Tuning a minibinder against a Brassica zinc-binding domain protein

The target is a Brassica protein annotated as containing a reverse transcriptase zinc-binding domain, and the sequence used here may be just one domain of it.

Target sequence: MVNGTDCHGFSSAKTWDSLRPRSTIKPWASSIWFKGSVPKHAFTMWVANLNRLPTKDRLLSWGLNIQPSCCLCTTHPESRDHLFISCGYAEFIWHHILAKLHRSHLFYSWSELMSWIRRTTTASPTLKMLATQVTVYNIWKQRNNCLHNGTYLPPQTIVKLIDREVRNVITGRKGRKRFQNVMSQWLS

The site spans helices and loops and mixes aromatic, aliphatic and positively charged side chains. The binder has 67 residues, forming two helices joined by a loop.

Starting binder sequence: MTKEEIIEKLIEIKEKAEKEYNETFESFAEEYDKNKGKTKKSDKEAFDKAKRLYFLIKDIEKILKEL

Computed backbone of the complex, before any changes:
Amino acid sequence: MVNGTDCHGFSSAKTWDSLRPRSTIKPWASSIWFKGSVPKHAFTMWVANLNRLPTKDRLLSWGLNIQPSCCLCTTHPESRDHLFISCGYAEFIWHHILAKLHRSHLFYSWSELMSWIRRTTTASPTLKMLATQVTVYNIWKQRNNCLHNGTYLPPQTIVKLIDREVRNVITGRKGRKRFQNVMSQWLS
Amino acid sequence: MTKEEIIEKLIEIKEKAEKEYNETFESFAEEYDKNKGKTKKSDKEAFDKAKRLYFLIKDIEKILKEL
Repeated sequence: MVNGTDCHGFSSAKTWDSLRPRSTIKPWASSIWFKGSVPKHAFTMWVANLNRLPTKDRLLSWGLNIQPSCCLCTTHPESRDHLFISCGYAEFIWHHILAKLHRSHLFYSWSELMSWIRRTTTASPTLKMLATQVTVYNIWKQRNNCLHNGTYLPPQTIVKLIDREVRNVITGRKGRKRFQNVMSQWLS
Repeated sequence: MTKEEIIEKLIEIKEKAEKEYNETFESFAEEYDKNKGKTKKSDKEAFDKAKRLYFLIKDIEKILKEL
């Protein structure tokens, strides 16, 4: 032990941890930005987590005269948590995506999704964040296509698009340490 | 410069970066609401700035952990 003190052992790491102020960055920030993320996916995830996407509940609150129902399921009002979590369309997609991430249960809420991303599980954190962001992005994209262009793709097609996009992102980053073994996890 | 002085300076830089990150986030949220969710060039610039600040903060945290 070099330069230990008689009073109590001192190390820079321990002193730093004890004396540093608490971080003012909200913990969910680590689910938004990771090295290697795709900007459009991360942007959509950031806006979604802030609950600032222009979902129909928000459009109605701004005074637009529109039908409140989700255009993907047609049976429930659209909100962020409906669109991405409880909608049958989203549940079908998540069922297939979460199976690849070693999770058998659907989320009950957006908050649970965000907690799961940060929690240690058998799926790598990079893969959880990548797959989540691609999934959220593609549900939002299909919702907009449905609402604005009248185009409906069945959720089975969206699962295939997500799979392809996840593979493409991983392939383009295979030389990075953070992405080691991520493809093998996705394909297993 | 002593290890303690380096640590103090890094903490100062991190705290300033965190303040600026939070201010960028709050300004983005206000402007995005005013635009009723229509993405503007300035929204992407704010997002990019927040991203740079986030990674600066994380890099500093990594250095501090190793000191």

All structures and effects described here come from computer modelling, and none has been measured. Each design is compared with the template, meaning the best design so far. Substitutions are always in the binder.

Does Ala50→Glu + Lys51→Gln gain or lose affinity? Both original residues, in the second helix, lie against the target's Trp33, and Ala50 also meets its Trp46. The design is predicted to lose a great deal, and the model cannot place it reliably. A charged glutamate probably fits poorly beside two tryptophans, though the substitutions are not tested apart.

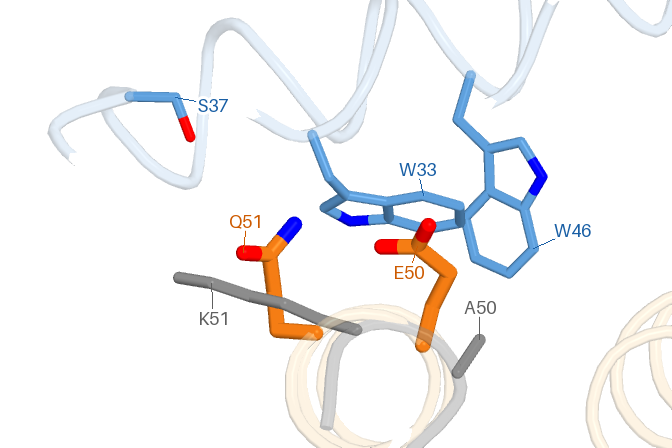
Ala50→Glu + Lys51→Gln laid onto the template's pose near target Trp33 and Trp46, with old side chains gray, new ones orange and target residues blue. In every panel, a dashed line is a polar contact in that particular model; a bond that most other predictions lack is treated as absent in the text.

How would you describe the impact of Lys51→His + Leu67→Ile? Lys51 rests on the target's Trp33, while the terminal Leu67 has no lasting contact. The predicted impact is negligible, and the template stays. His51 still meets Trp33, Ile67 stays clear, and the binder's Asp59 gains a salt bridge to target Lys35. Position 51 apparently does not require lysine.

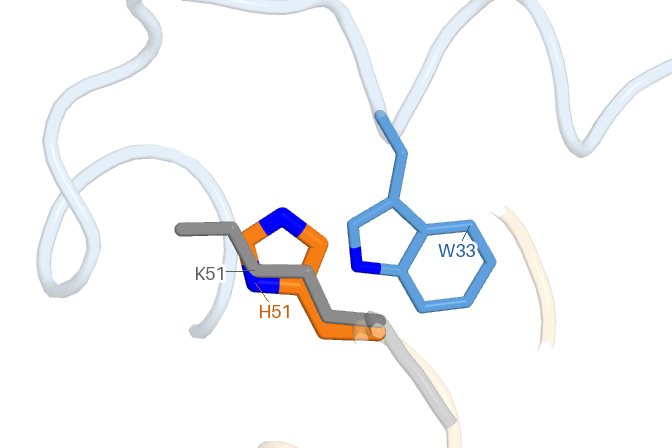
Lys51→His beside target Trp33.

If you tried Asp33→Gln, what would you anticipate? This first-helix aspartate lies against the target's Arg52 and forms salt bridges with it and Arg58. The model anticipates a steep decline, with no dependable binding arrangement. In this template, a neutral, polar amide seems to offer too little in exchange for the salt bridges.

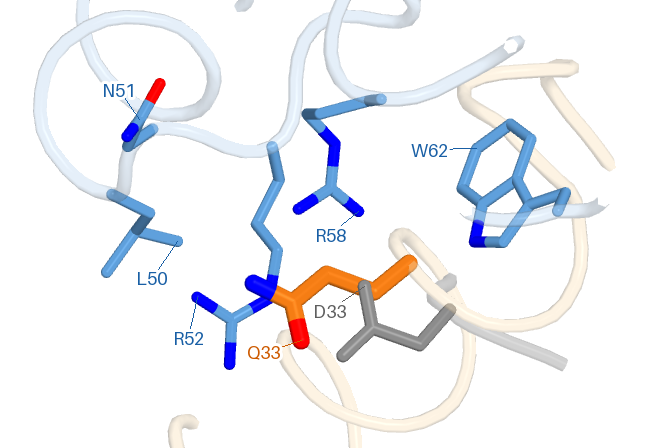
Asp33→Gln laid onto the template's pose near target Arg52, Arg58 and Trp62.

Is affinity gained or lost with Tyr21→Phe + Ala29→Glu + Lys36→Asn? Tyr21 touches the target's Ile25 and Trp33, Ala29 grazes its Arg52, and Lys36, in the binder's loop, leans on its Trp62. Predicted affinity falls, and the binder sits differently. Phe21 now meets target Trp46, Val47 and Arg52, Glu29 hydrogen-bonds to target Trp140, and Asn36 has no steady partner. With the whole pose changed, no single substitution can be blamed.

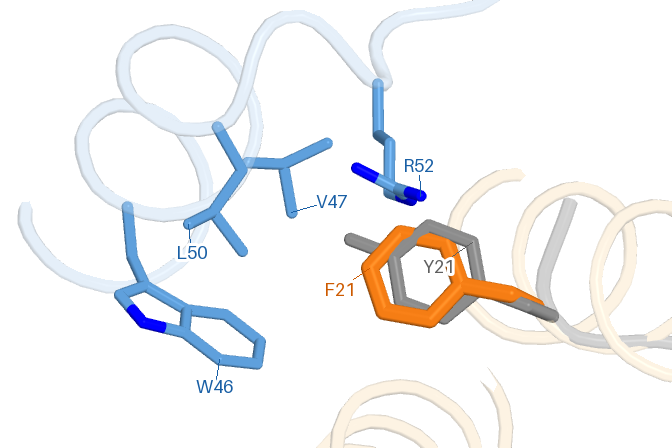
Tyr21→Phe, with the old binder laid onto the new pose, near target Trp46, Val47, Leu50 and Arg52.

What impact does Glu18→Ser + Phe28→His have? In the first helix, Glu18 hydrogen-bonds to the target's Ser23 and touches its Ile25, while Phe28 nestles among target Phe43, Trp46, Val47 and Leu50. The computed impact is strongly negative, and the binder's position becomes uncertain. Polar histidine is probably a poor match for that greasy patch, and serine may be too short to replace the glutamate.

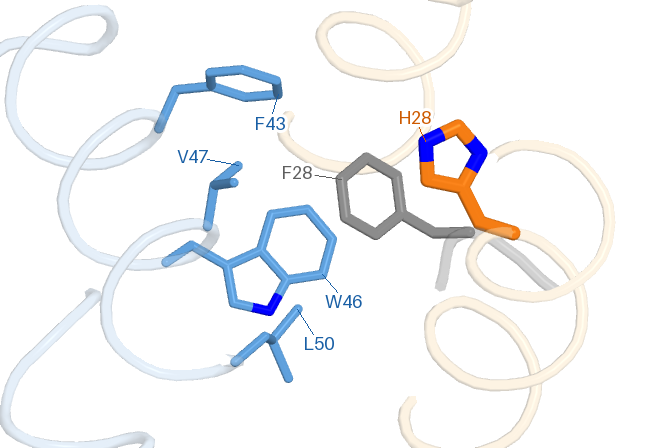
Phe28→His laid onto the template's pose among target Phe43, Trp46, Val47 and Leu50.

What would you expect from Lys65→Leu + Leu67→Thr? Both positions are at the binder's C-terminal end, and neither holds a steady contact with the target. The prediction is a sharp decline, with no trustworthy placement of the binder. The contacts do not explain this result.

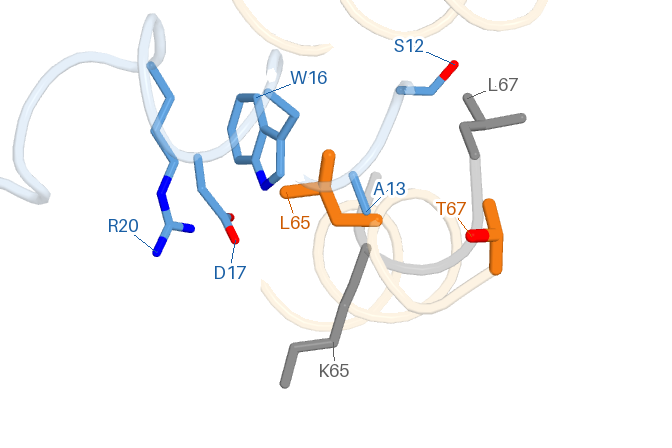
Lys65→Leu + Leu67→Thr laid onto the template's pose near target Trp16, Asp17 and Arg20.

Tell me whether Glu15→Val + Glu18→Ser + Phe47→Ile gains or loses affinity. Glu15 touches the target's Pro21, Glu18 its Ser23 and Ile25, and Phe47, in the second helix, its Trp33, Ala42, Phe43 and Trp46. It loses heavily in the prediction, which settles on no clear pose. Isoleucine may fail to fill the ring's aromatic pocket, but Glu18→Ser has now featured in two large losses and is also suspect.

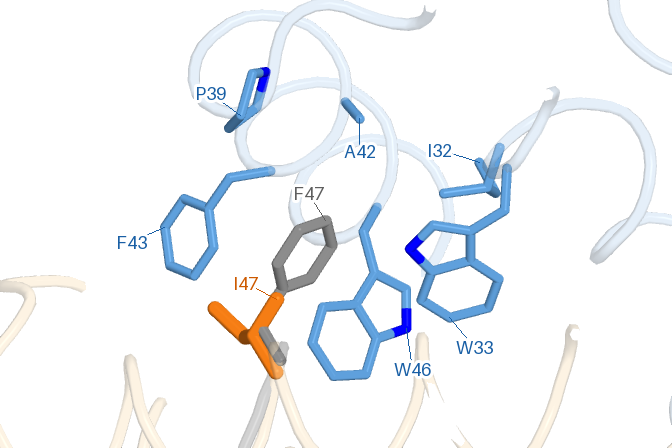
Phe47→Ile laid onto the template's pose among target Trp33, Ala42, Phe43 and Trp46.

How would you rate the effect of Glu15→Lys + Ala29→Leu? Glu15 lies on the target's Pro21, and Ala29 only brushes its Arg52. The modelled effect is very negative, leaving the binder without a reliable position. There may be little room for a larger residue at position 29, although the charge reversal at position 15 could also contribute.

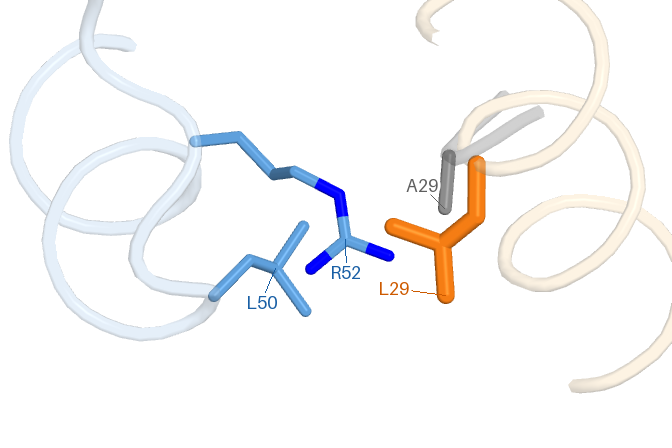
Ala29→Leu laid onto the template's pose near target Leu50 and Arg52.

If you tried Tyr21→His + Lys51→Ser, what would happen to binding? From opposite helices, both original residues reach the target's Trp33, and Tyr21 also touches its Ile25. A large improvement is predicted, and this design becomes the template. His21 keeps both partners, while Ser51 stays against Trp33 and adds a hydrogen bond to it. Smaller polar residues may fit better around this tryptophan, though neither can take sole credit. The gain comes even though binder Glu18 loses its hydrogen bond to target Ser23, Asn22 loses one to target Thr24, and Ala50 leaves target Trp46.

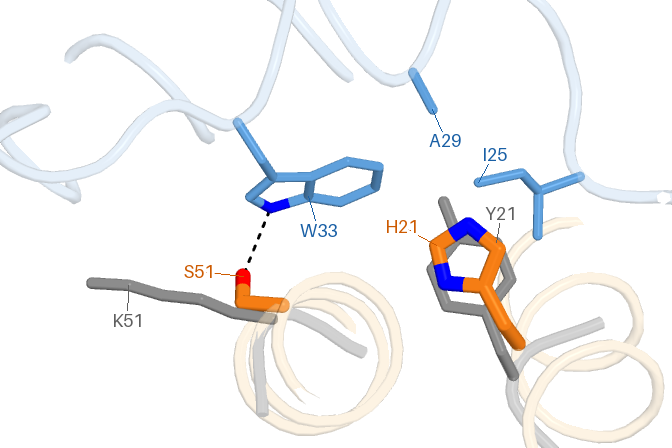
Tyr21→His + Lys51→Ser beside target Ile25, Ala29 and Trp33.

Does affinity rise or fall with Asn22→Met + Ala29→Val? Asn22 hydrogen-bonds to the backbone of the target's Thr24, and Ala29 now rests on its Arg52. Predicted affinity falls steeply, and no convincing pose emerges. Methionine cannot replace the amide's hydrogen bond, and branched valine may crowd position 29 or strain the helix.

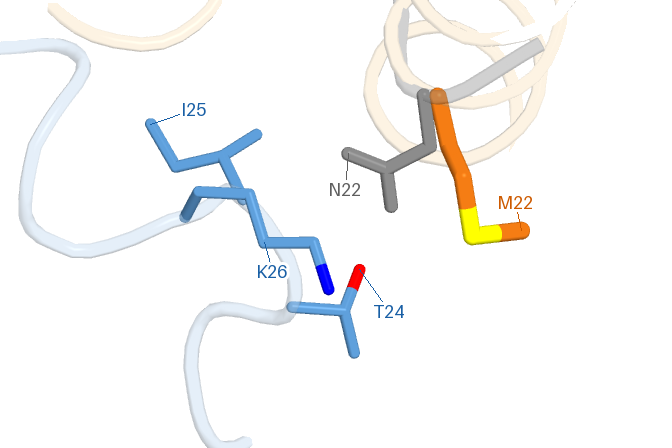
Asn22→Met laid onto the template's pose near target Thr24, Ile25 and Lys26.

How would you describe the impact of Asp43→Ser? This second-helix aspartate makes only glancing contact with the target's Phe43 and Trp46. The predicted impact is positive, and the substitution joins the template. Ser43 settles against target Phe43. As the only change, it earns the credit, probably because a small neutral residue costs less than a charge beside aromatic rings.

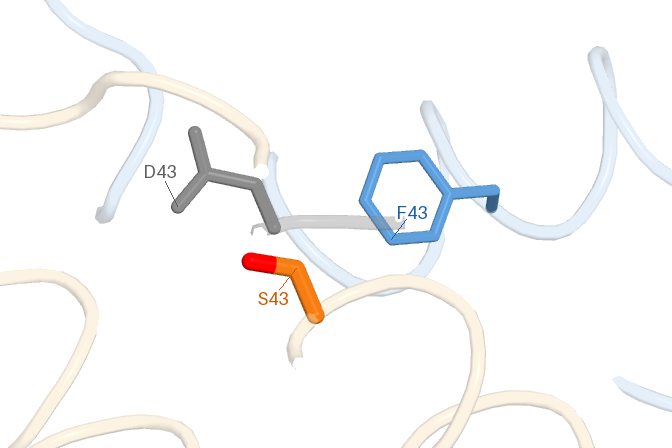
Asp43→Ser beside target Phe43.

What do you anticipate for Lys19→Arg + Lys36→Phe + Tyr54→Ile? Lys19 has no regular partner, Lys36 touches the target's Trp62, and Tyr54 spans its Ile25, Ala29, Ser30 and Trp33. The model anticipates a large decline. Arg19 remains free and Phe36 keeps Trp62, but Ile54 reaches only Ile25 and Trp33, and the binder's Phe25 loses a contact with target Lys26. The reduced reach at position 54 is a plausible cause, though it is not isolated.

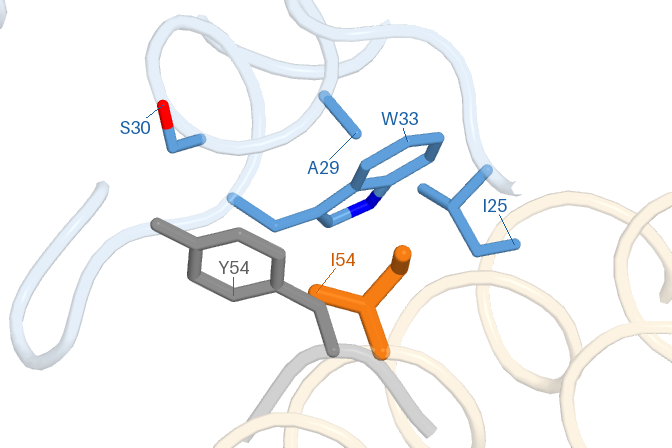
Tyr54→Ile beside target Ile25, Ala29, Ser30 and Trp33.

Does Glu15→Phe + Lys19→Asp gain or lose affinity? In the current template, neither first-helix residue touches the target consistently. The design is predicted to lose affinity. Phe15 lies against target Arg22 and makes a backbone hydrogen bond with it, and Asp19 forms a salt bridge to the same arginine, while the bridge from binder Asp59 to target Lys35 disappears. That exchange does not clearly explain the loss, but it shows that new contacts need not help.

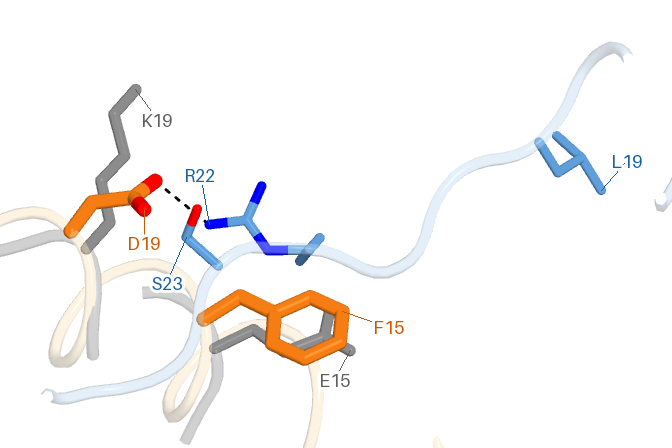
Glu15→Phe + Lys19→Asp near target Leu19, Arg22 and Ser23.

What is the impact of Tyr32→Asn + Phe55→His? Tyr32 lies on the target's Val47 and Arg52, and Phe55 on its Trp33, Phe34 and Lys35. The computed impact is positive, and both substitutions enter the template. Asn32 stays against Arg52 and hydrogen-bonds to its backbone and to target Arg58, while His55 just skims Trp33. Binder Phe28 gains contact with target Arg52, and Lys44 with target Phe43. Binder Asp33 stops packing on Arg52, and Asp59 loses its bridge to target Lys35. A compact amide plausibly suits the arginines, though its share of the gain is unknown.

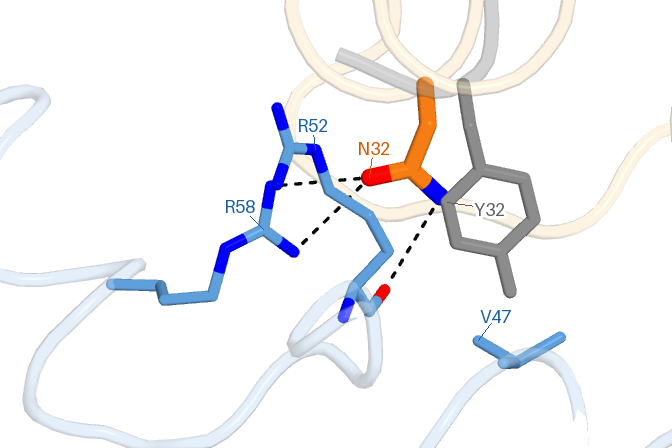
Tyr32→Asn beside target Val47, Arg52 and Arg58.

If you tried Glu18→Gln + Phe25→Trp + Leu64→Met, what would you expect? Glu18 hydrogen-bonds to the target's Ser23 in this template and touches its Ile25, Phe25 sits among its Lys26, Trp28, Trp33 and Trp46, and Leu64 has no stable contact. A severe decline is predicted, and the pose becomes unreliable. Tryptophan may be too bulky for position 25, although losing the charge at position 18 could also matter.

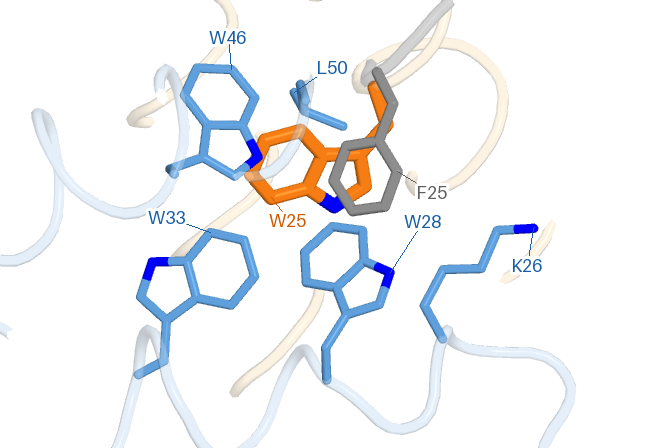
Phe25→Trp laid onto the template's pose among target Lys26, Trp28, Trp33 and Trp46.

Tell me whether Phe25→Gln + Thr39→Phe + Lys44→Tyr gains or loses affinity. Phe25 contacts the target's Lys26, Trp28, Trp33 and Trp46, while Thr39 in the loop and Lys44 in the second helix both touch its Phe43. It gains predicted affinity and becomes the template. Gln25 rests on Trp46 and hydrogen-bonds to it, Phe39 covers target Phe43, Val47 and Pro54, and Tyr44 stays on Phe43. Binder Asn32 gives up its bond to the target Arg52 backbone, and Glu18 no longer packs on target Ser23. Wider hydrophobic coverage and the new hydrogen bond may both help.

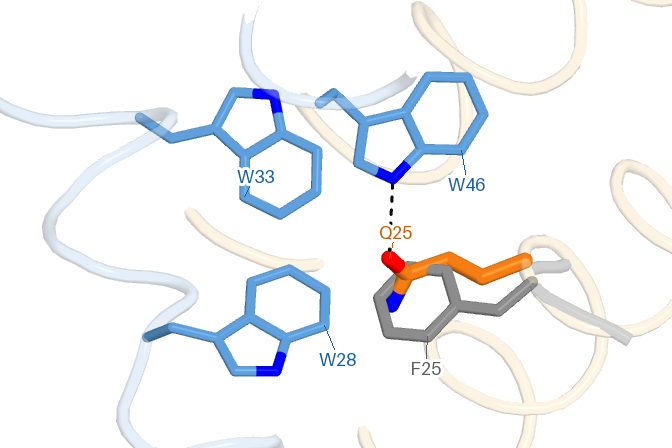
Phe25→Gln, with the old binder laid onto the new pose, near target Trp28, Trp33 and Trp46.

How would you describe the impact of Asp33→Met + Tyr54→Phe? Asp33 forms salt bridges with the target's Arg52 and Arg58, and Tyr54 covers its Ile25, Ala29, Ser30 and Trp33. The predicted impact is negligible, so the template stays. Phe54 keeps all those partners, suggesting that the hydroxyl is dispensable. Met33 trades the salt bridges for contact with Arg52 and target Trp62, while binder Ala29 gains packing and a backbone hydrogen bond with Arg52, and Glu18 reaches target Thr24. These contacts may compensate in a way that glutamine could not in the starting binder.

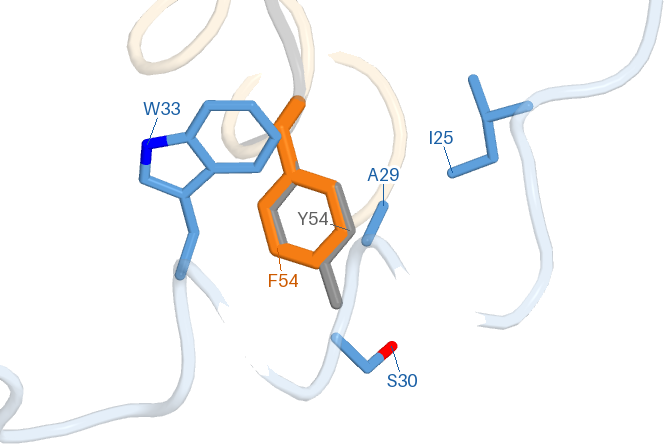
Tyr54→Phe beside target Ile25, Ala29, Ser30 and Trp33.

The best design overall carries Tyr21→His + Phe25→Gln + Tyr32→Asn + Thr39→Phe + Asp43→Ser + Lys44→Tyr + Lys51→Ser + Phe55→His. Its interface is modelled with confidence, and its predicted binding is far better than the starting binder's.

Final binder sequence: MTKEEIIEKLIEIKEKAEKEHNETQESFAEENDKNKGKFKKSSYEAFDKASRLYHLIKDIEKILKEL

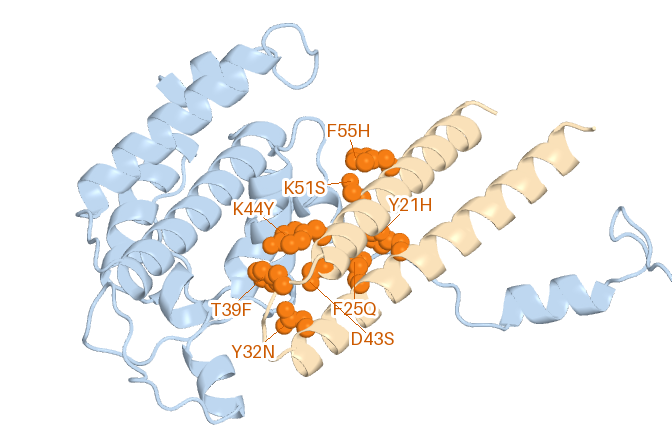
The final complex, with the target pale blue, the binder pale orange and side chains that differ from the start as orange spheres.

For this target, the predictions favor an aromatic core, with binder Phe28 and Phe47 on the hydrophobic face around target Trp46, and a ring at binder position 54 reaching target Ile25 and Trp33. Binder Phe39 and Tyr44 extend that cover over target Phe43, where neutral serine at binder position 43 is preferred to aspartate.

Around the core they favor modest polar side chains, with binder His21 and Ser51 at target Trp33, Gln25 at target Trp46, and Asn22 at the target Thr24 backbone. The target's Arg52 and Arg58 are well served by binder Asn32 and Asp33, although methionine at 33 appears tolerable in the improved binder.

The predictions discourage glutamine at binder position 33, larger residues in place of Ala29 or Ala50, tryptophan at 25, replacing Glu18, and putting histidine at 28 or isoleucine at 47 or 54. Only the first of these is tested alone, so the others are leads drawn from combined substitutions.